Target, a TetR-family transcriptional regulator from Streptoalloteichus (possibly one domain of it): MRGVDDPSPASGPDGRRDRWSEHRRARREALVDTALGVIRRLGPDWGMGDMARAAGVSKPVLYRYFRDKTELDDAVCERGMDLLRRRLPSPDELADAPAPEWLFQLAHAYLAVVEEHTQLYRCLVHVEAGGAPPAVGSRRTTVIEVVRELVRRRMAGDGDGGGGGPLDLWSHAVAGLVLAAGDWWLEHGGPSREWAARQVSLLAGPAVAATRDHDGSAPASSP

Starting binder, a nanobody: QVQLVESGGGLVQPGGSLRLSCAASGFTLSEYSGNWYRQVPGQGLEWVTSITRSGGAAYADSVKGRFTVSRDNPKSTVSLQMNSLKPEDTGVYYCMAMNRFLNGEEHWGQGTQVTVSS

Structure prediction before any mutation:
């Protein structure tokens, strides 16, 4: 592999623009990496000044890549969601195992990611503030959606399964339960990750299994 | 300099009571959850109870209803009241302080022996 630019697709003016765009993207990603380091050290109380110092640049240079702290926060959130997606079991993993075991593995992996990145979690979800006054559209919803998507696909089985209706509600509720259990677990230092994930599986695992047996069109006889 | 010291262990008859205390020095215990574990002979380390910074308590099923955890932040202590003791409760009891938001560092005591025998 070459130790410098790969000029493969271009030899003319367009190639220079492609490399410029790629260098800008690489610099932006490096700044996000720096931000993750700042967050690990300072937690939620970090600011653009802390970021500029850590990156070894002035604030004006930093603002060339991010309009404001909100844009940087969004980029950090997306990196956090990518980490989470890589660590959580796909719906197809453990396909031969019962849904409660899959849910145990999901919760266990979720708690592991949160434990490894507790300061990032505080920044994104604001667990300690209990819904702090910051922004409408808190990033808690984004975390729920990542988990919900996996749960929904597991509940639906092979394909979308005719989706909609009760499945949307149920997958959202299970995802919310996973997050709520995590919040409780983070506050209660003693219980193990395995124990907490087991409780999630015991409480919600049968529901994940049972939705595959339900006809999604029969709500008239249910609560 | 950071230290947790357990006290209050001893020999007691089945059905009796003991109160364990865990005193912290060199750090601010009020920023940590307080936790009790035990090493029961022939078994691994077992979580017994935890108490959050704000006083919320959780208990293992094996001790629920018999044990009560409490904290006294001005005195930098966490305490465990153990009632209706059974021979199965025999073991070395360890105090542990942790805050998952403070780099996950655990501060452990050296343990205190509790023996329940007739």
């Amino acid at each position: 592999m070459r130790g410098v630019d790969d000029p493969s697709p271009a030899s003319g003016p367009d190639g220079r623009r492609d490399r410029w765009s790629e260098h800008r993207r690489a610099r932006r990603e490096a700044l996000v990496d720096t931000a993750l380091g700042v967050i690990r050290r300072l937690g939620p109380d970090w600011g653009m000044g802390d970021m500029a110092r850590a990156a070894g640049v002035s604030k004006p240079v930093l603002y060339r890549y991010f309009r404001d702290k909100t844009e940087l926060d969004d980029a950090v959130c997306e990196r956090g969601m990518d980490l989470l997606r890589r660590r959580l079991p796909s719906p197809d993993e453990l396909a031969d195992a019962p849904a409660p075991e899959w849910l145990f593995q999901l919760a266990h992996a979720y708690l592991a990611v949160v434990e490894e990145h507790t300061q990032l979690y505080r920044c994104l979800v604001h667990v300690e503030a209990g819904g702090a006054p910051p922004a409408v559209g808190s990033r808690r919803t984004t975390v729920i959606e990542v988990v919900r998507e996996l749960v929904r696909r597991r509940m639906a089985g092979d394909g979308d399964g005719g989706g909609g209706g009760p499945l949307d509600l149920w997958s959202h509720a299970v995802a919310g339960l996973v997050l709520a259990a995590g919040d409780w677990w983070l506050e209660h230092g003693g219980p193990s990750r395995e124990w907490a994930a087991r409780q999630v599986s015991l409480l919600a695992g049968p529901a994940v299994a049972a939705t595959r047996d339900h006809d999604g069109s029969a709500p008239a006889s249910s609560p | 300099q950071v230290q947790l010291v357990e006290s209050g262990g001893g020999l007691v008859q089945p059905g009796g009571s003991l109160r364990l205390s865990c005193a912290a020095s060199g750090f601010t215990l009020s920023e940590y959850s307080g936790n009790w574990y035990r090493q029961v002979p022939g078994q691994g380390l077992e979580w017994v109870t935890s108490i959050t910074r704000s006083g919320g308590a959780a208990y293992a099923d094996s001790v629920k209803g018999r044990f009560t955890v409490s904290r006294d932040n001005p005195k930098s202590t966490v305490s465990l009241q153990m009632n209706s003791l059974k021979p199965e409760d025999t073991g070395v009891y360890y105090c542990m302080a942790m805050n998952r938001f403070l780099n996950g560092e655990e501060h452990w005591g050296q343990g205190t022996q509790v023996t329940v025998s007739s």

Residues are counted sequentially along each chain as shown, not by an antibody numbering scheme. None of these nanobodies has been made or assayed; the structures and the binding effects alike are computed.

The modelled site on the target combines helical surface with a short loop. One helical stretch offers Glu115, Thr118, Gln119 and Arg122, with His126 in a loop just beyond. Another offers Trp184, Trp185, Leu186 and Glu187, and runs into the loop His188-Gly189-Gly190-Pro191. Trp195 lies further along. The surface therefore presents acidic groups, aromatic rings and exposed backbone.

In the starting model, the binder's Asn35 (CDR1) and Tyr37 (framework) hydrogen-bonded to the backbone of target Gly190, and framework Trp47 packed against Gly190 and Pro191. From CDR2, Thr52 packed on Glu187 and His188, Arg53 formed salt bridges with Glu128 and Glu187, and Ala58 packed on Trp184. From CDR3, Met98 packed on Gly189, Arg100 paired with Glu115 and reached the backbone of the 185-191 segment, and Phe101 packed on Thr118, Arg122 and Leu186.

Each mutant below was compared with the incumbent, the best design up to that point. A swap was carried forward only if its mutant replaced the incumbent.

## Mutant 1: T28I

The swap T28I, in CDR1, was predicted to be essentially neutral, and the starting design remained the incumbent. Thr28 had no steady contact with the target, and neither did Ile28. The swap exchanged a polar side chain for a greasy one, but probably too far from the target for that to matter.

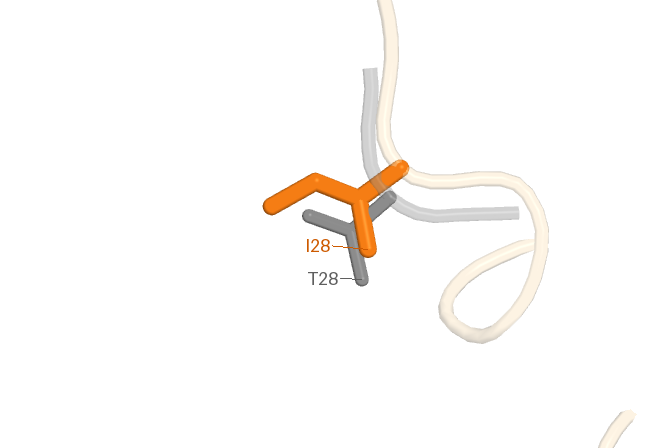
T28I, with the old side chain in gray and the new one in orange; target residues would be blue, but none is close enough to be drawn. Only one of the repeated predictions is pictured each time, with dashes for its possible hydrogen bonds; only those that persist from model to model count as bonds in the text.

## Mutant 2: R53K/A57P

Two CDR2 swaps, R53K/A57P, were made together, and the modelled interface improved. This mutant became the incumbent. Arg53 had formed salt bridges with target Glu128 and Glu187; Lys53 kept only the one with Glu128. Residue 57 touched target His188 lightly both before and after. Lysine preserved the positive charge that suits this acidic patch, but the contacts do not explain the gain, and the two swaps cannot be credited separately.

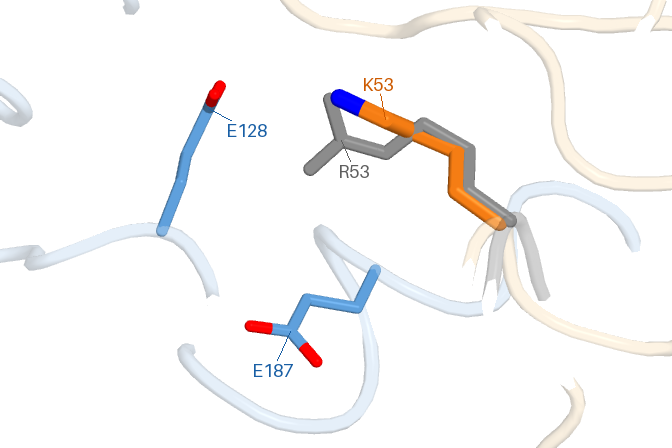
R53K beside target residues Glu128 and Glu187.

## Mutant 3: S50T

S50T, in CDR2, was strongly disfavored by the calculation, so the incumbent stayed. Ser50 had packed on target His188 and hydrogen-bonded to it. With Thr50 the model did not settle on a trustworthy placement, so no replacement contacts can be read. Threonine keeps the hydroxyl but is larger, which suggests that there was little spare room at this position.

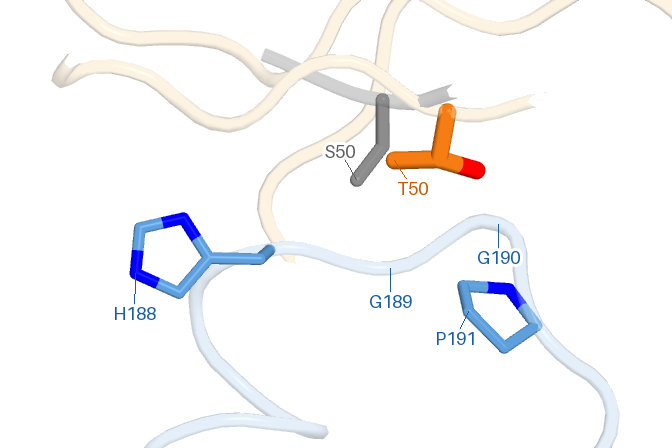
S50T beside target residues His188, Gly189, Gly190 and Pro191.

## Mutant 4: R100G

With R100G, in CDR3, predicted affinity decreased sharply, and the swap was not kept. Arg100 had formed a salt bridge with target Glu115, hydrogen-bonded to the backbone of Trp185, Gly189 and Pro191, and packed on Trp185, Leu186 and Gly189. Glycine has no side chain to do any of this, and the binding pose became unreliable. Losing both the charge and the reach of arginine is the likely reason.

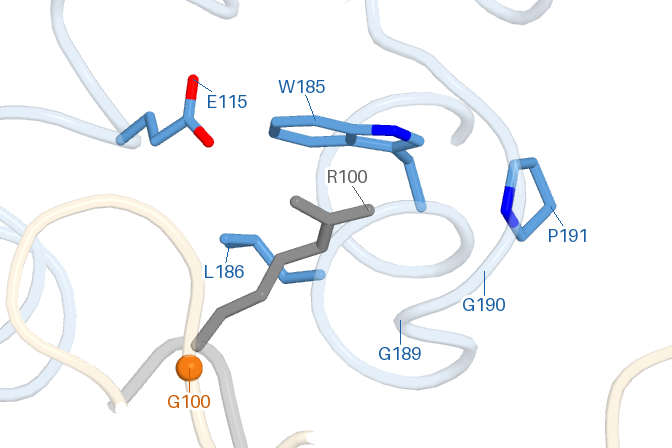
R100G, laid onto the earlier design's pose, near target residues Glu115, Trp185, Leu186, Gly189, Gly190 and Pro191.

## Mutant 5: G56S/E106Q

G56S in CDR2 and E106Q in CDR3 were tried together. Predicted binding was stronger, and the pair joined R53K/A57P in a new incumbent. The contacts offer little explanation: residue 56 brushed target His188 before and after, and residue 106 had no steady contact in either form. E106Q removed a negative charge, which might ease repulsion from the target's glutamates, but that is only a possibility, and G56S may have contributed as much or more.

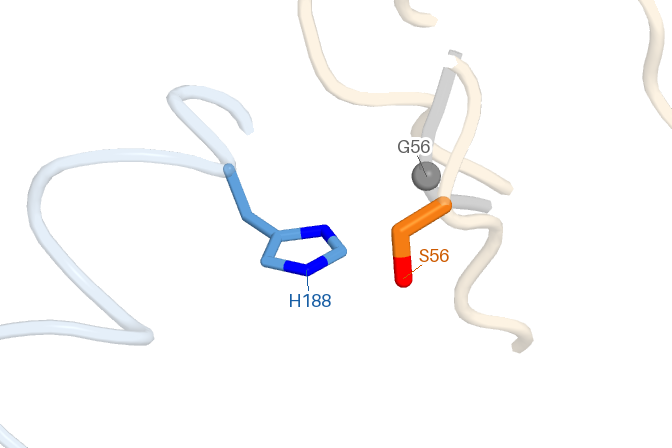
G56S beside target residue His188.

## Mutant 6: P57A/M98L

P57A returned CDR2 position 57 to its starting residue, while M98L changed CDR3. Together they were predicted to be highly deleterious, and the incumbent held. Ala57 lost the light touch on target His188, while Leu98 still packed on Gly189, as Met98 had. Elsewhere, the binder's Arg100 no longer packed on Gly189, although Tyr37 gained a hydrogen bond to that residue's backbone and the backbone of Phe101 gained one to Arg122. These mixed changes do not account for so large a loss, nor do they show which swap caused it.

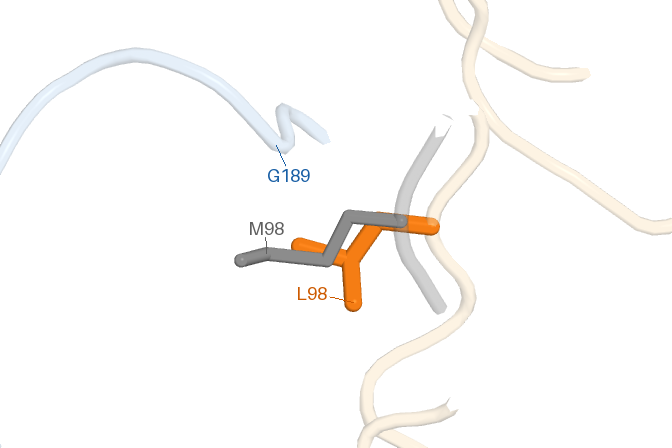
M98L beside target residue Gly189.

## Mutant 7: R100N/F101Y

The neighboring CDR3 swaps R100N/F101Y made the modelled interface deteriorate severely, and neither was kept. Asn100 kept contact only with target Leu186, giving up the salt bridge with Glu115 and the wider backbone contacts of Arg100. Tyr101 retained the backbone hydrogen bond to Gln119 and gained others to Arg122 and His126, but no longer packed on Thr118 or Leu186. The lost positive charge at position 100 probably mattered, though this pair alone cannot separate the two effects.

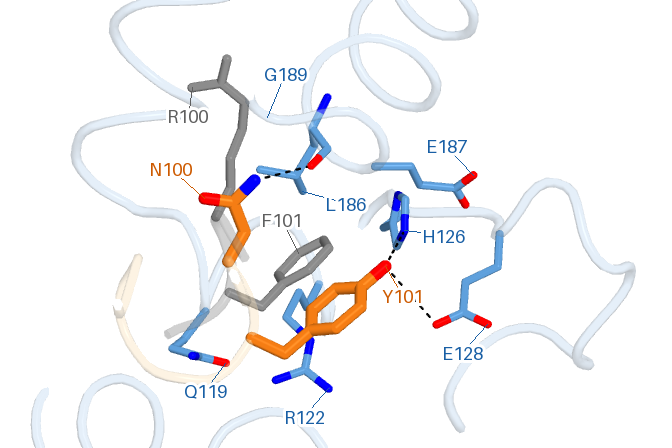
R100N/F101Y among target residues Gln119, Arg122, His126, Glu128, Leu186, Glu187 and Gly189.

## Mutant 8: R100N

Here R100N was made alone. Predicted binding was again weaker, though less drastically than in the paired mutant, and the incumbent stayed. Asn100 hydrogen-bonded to the backbone of target Leu186 and packed on it, and its own backbone bonded to Thr118. The binder's Ser33 also gained packing on His188. None of this replaced the salt bridge with Glu115, which a neutral asparagine cannot form. The comparison also suggests that F101Y had added to the earlier loss.

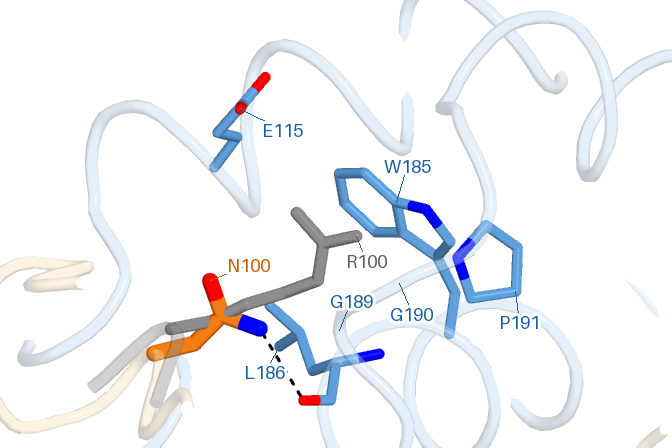
R100N near target residues Glu115, Trp185, Leu186, Gly189, Gly190 and Pro191.

## Mutant 9: S50L/A58S

Two CDR2 swaps, S50L/A58S, were predicted to be highly deleterious together, so the incumbent was unchanged. Ser50 had hydrogen-bonded to target His188, and Ala58 had packed on Trp184. The mutant's pose was too uncertain to show what took their place. Leucine is larger than serine and cannot form its hydrogen bond, a plausible cause of trouble, but the share due to A58S remains unknown.

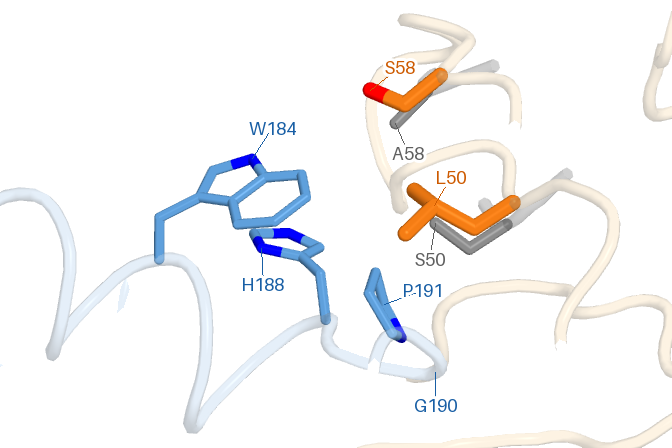
S50L/A58S near target residues Trp184, His188, Gly190 and Pro191.

## Mutant 10: M98R

M98R, in CDR3, was favored by the calculation and gave a new incumbent, which also carried R53K, A57P, G56S and E106Q. Met98 had only packed on target Gly189. Arg98 kept that packing and added a hydrogen bond to the Gly189 backbone, while the binder's Arg100 gained one to the backbone of His188. A polar side chain able to hydrogen-bond probably used this exposed loop better than methionine could.

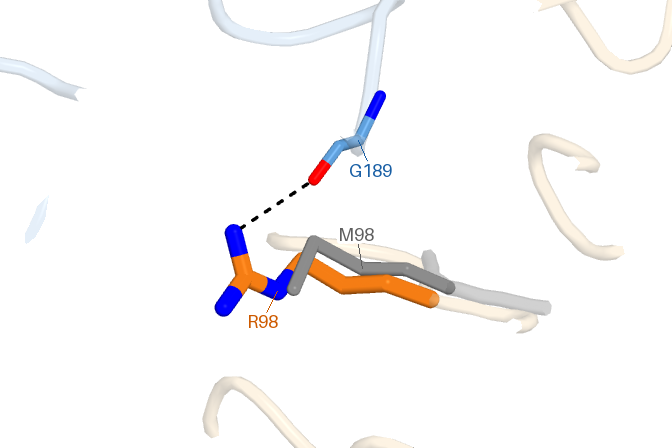
M98R beside target residue Gly189.

## Mutant 11: S50R/R100S

S50R in CDR2 was combined with R100S in CDR3, and predicted affinity fell steeply. The incumbent remained. Ser50 had hydrogen-bonded to target His188; Arg100 had held Glu115 and the backbone of the 185-191 segment. Neither new side chain could be placed with confidence. Serine is too short and uncharged to replace arginine's salt bridge, and Arg50 is far bulkier than serine, so either swap could have done harm.

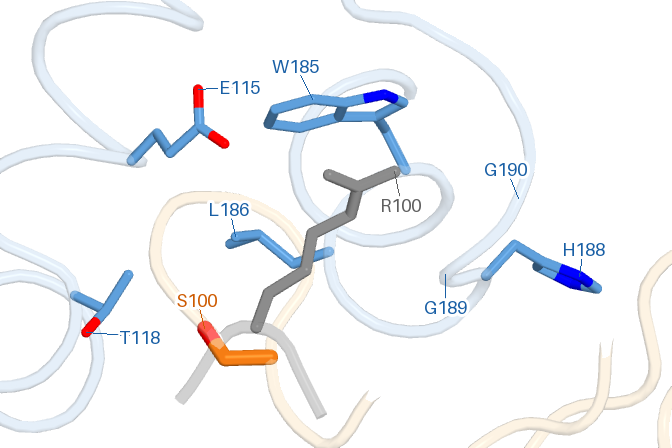
R100S, laid onto the earlier design's pose, near target residues Glu115, Thr118, Trp185, Leu186, His188, Gly189 and Gly190.

## Mutant 12: N35A/S56R

N35A in CDR1 and S56R in CDR2 were introduced together, and the calculation disfavored them strongly. Neither was carried forward. Asn35 had packed on target Gly189 and Gly190 and hydrogen-bonded to the backbone of Gly190, whereas Ser56 had only grazed His188. The new pose was unreliable. Alanine's side chain cannot hydrogen-bond, which may explain part of the loss, but S56R cannot be cleared.

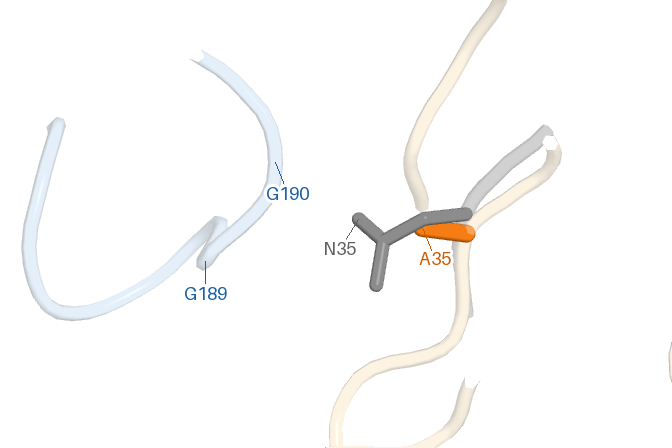
N35A beside target residues Gly189 and Gly190.

## Mutant 13: N35E

N35E, tested alone in CDR1, was predicted to be highly deleterious, leaving the incumbent in place. Asn35's packing on target Gly189 and Gly190 and its hydrogen bond to the Gly190 backbone could no longer be modelled with confidence. Glutamate is polar too, but it is larger and negatively charged, so the site probably favored a compact, neutral amide here.

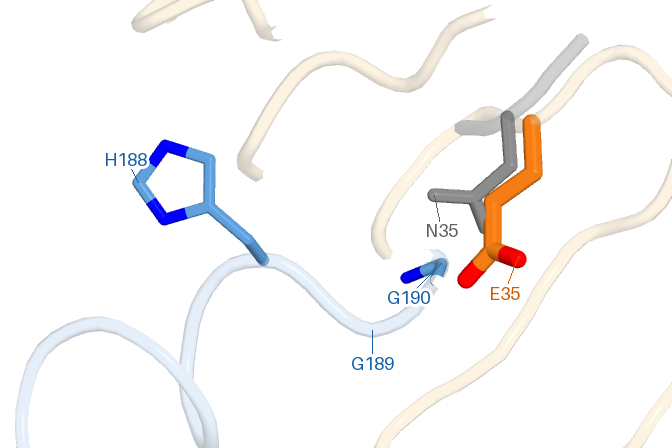
N35E beside target residues His188, Gly189 and Gly190.

## Mutant 14: P57L

With P57L, in CDR2, predicted binding was weaker, and Pro57 was retained. Both the old and the new side chain made only slight contact with target His188, so the contacts do not explain the loss. The swap was made alone, however, so the predicted penalty does belong to replacing proline with leucine.

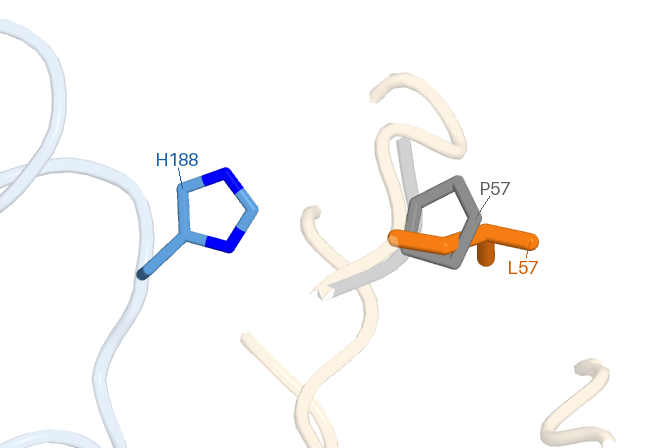
P57L beside target residue His188.

## Mutant 15: M96N/R100V

M96N/R100V, both in CDR3, brought a large drop in predicted affinity, and the incumbent stood. Met96 had touched target Gly189 only lightly, while Arg100 had held Glu115 and much of the nearby backbone. No dependable pose emerged for the mutant. Valine is short and uncharged, so it could not replace arginine's salt bridge; whether M96N also did harm cannot be told.

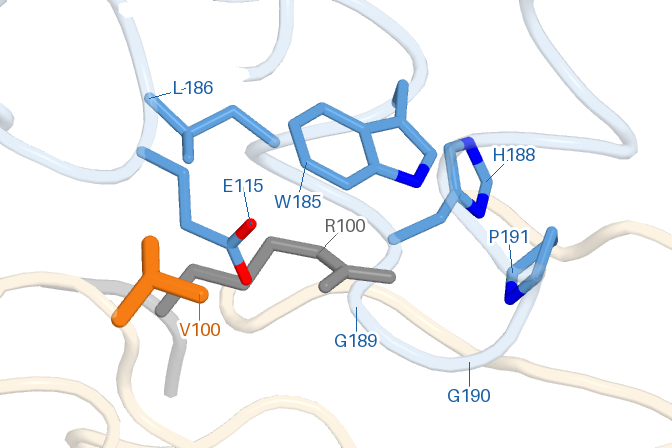
R100V near target residues Glu115, Trp185, Leu186, His188, Gly189, Gly190 and Pro191.

## Mutant 16: T52S

The CDR2 swap T52S was predicted to be close to neutral, and the incumbent was kept. Ser52 packed on target Glu187 and His188 just as Thr52 had. Nearby, the binder's Ser50 exchanged its hydrogen bond to His188 for packing there and a bond to the Gly190 backbone, while the backbone of Ser56 bonded to His188. Serine and threonine are both small and carry a hydroxyl, which fits the small effect.

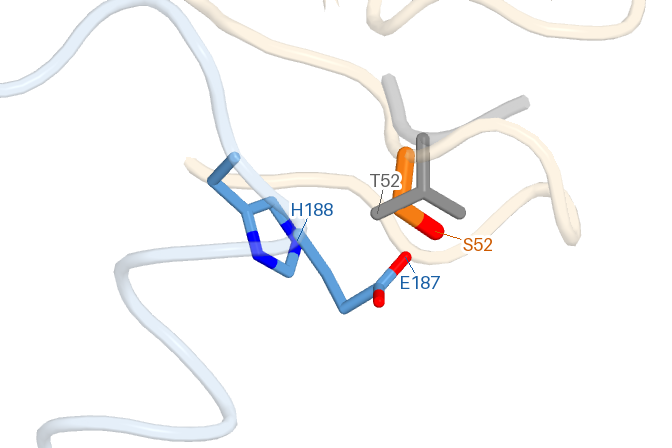
T52S beside target residues Glu187 and His188.

## Mutant 17: T52Y/P57M

T52Y/P57M, both in CDR2, made the modelled interface much worse, and neither was retained. Thr52 had packed on target Glu187 and His188, and Pro57 had lightly touched His188. The new pose could not be trusted. Tyrosine is much larger than threonine and may have been too big for this position, but P57M could also have contributed.

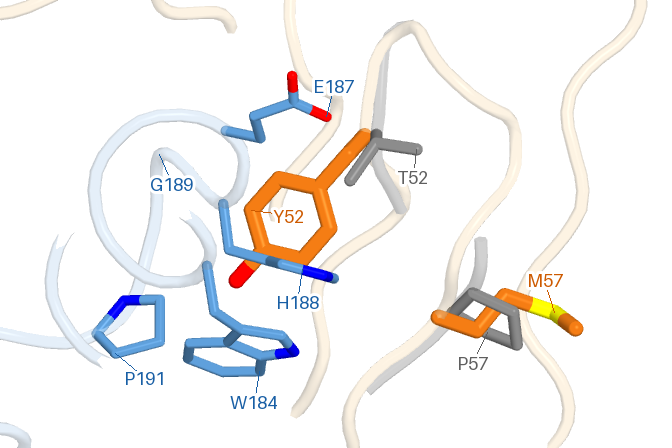
T52Y/P57M, laid onto the earlier design's pose, near target residues Trp184, Glu187, His188, Gly189 and Pro191.

## The final design

The final incumbent was the M98R mutant, which differed from the start by R53K, G56S, A57P, M98R and E106Q. Its predicted affinity was far higher than that of the starting design, with moderate confidence in the modelled interface.

Final binder: QVQLVESGGGLVQPGGSLRLSCAASGFTLSEYSGNWYRQVPGQGLEWVTSITKSGSPAYADSVKGRFTVSRDNPKSTVSLQMNSLKPEDTGVYYCMARNRFLNGEQHWGQGTQVTVSS

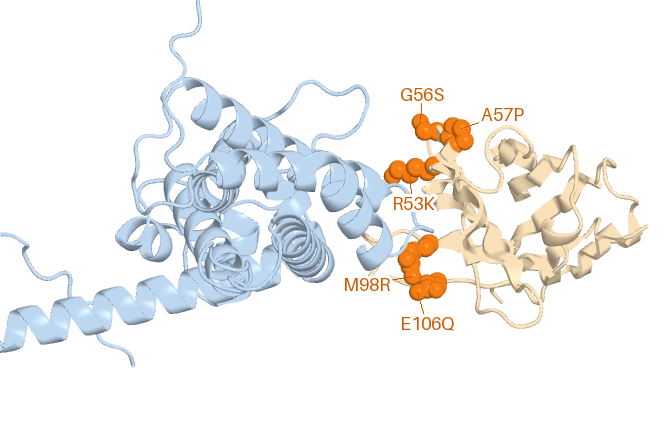
The whole final complex, with the target in pale blue, the binder in pale orange and the side chains that differ from the start as orange spheres.

## What this target wants from a binder

The predictions favor an arginine at binder position 100, where its positive charge meets target Glu115 and its length reaches the backbone around residues 185-191. Every mutant that replaced it, with glycine, asparagine, serine or valine, was predicted to be weaker, and glycine and asparagine were each tested alone.

Against the target's 188-191 loop, they favor compact polar side chains. Asn35 suited the Gly190 backbone: glutamate alone was strongly disfavored, as was alanine alongside S56R. Ser50 suited His188: even threonine was predicted to be costly, and larger leucine and arginine appeared only in losing pairs. Position 52 tolerated serine or threonine, while tyrosine fared badly in a pair.

At position 98, arginine was favored over methionine, apparently by adding a hydrogen bond to Gly189. Leucine lost ground only alongside P57A, so its own effect is unsettled. Phe101 is best kept, since its large aromatic side chain packs on Thr118, Arg122 and Leu186, and tyrosine seemed to add to the loss beside R100N.

Proline at position 57 was favored over leucine; the cases against alanine and methionine are less certain because other swaps accompanied them. Lys53, Ser56 and Gln106 arrived in winning pairs, so their separate value is unproven, and their contacts explain little.

The things to avoid, then, are removing the charge at position 100, adding bulk at position 50 and putting a negative charge at position 35.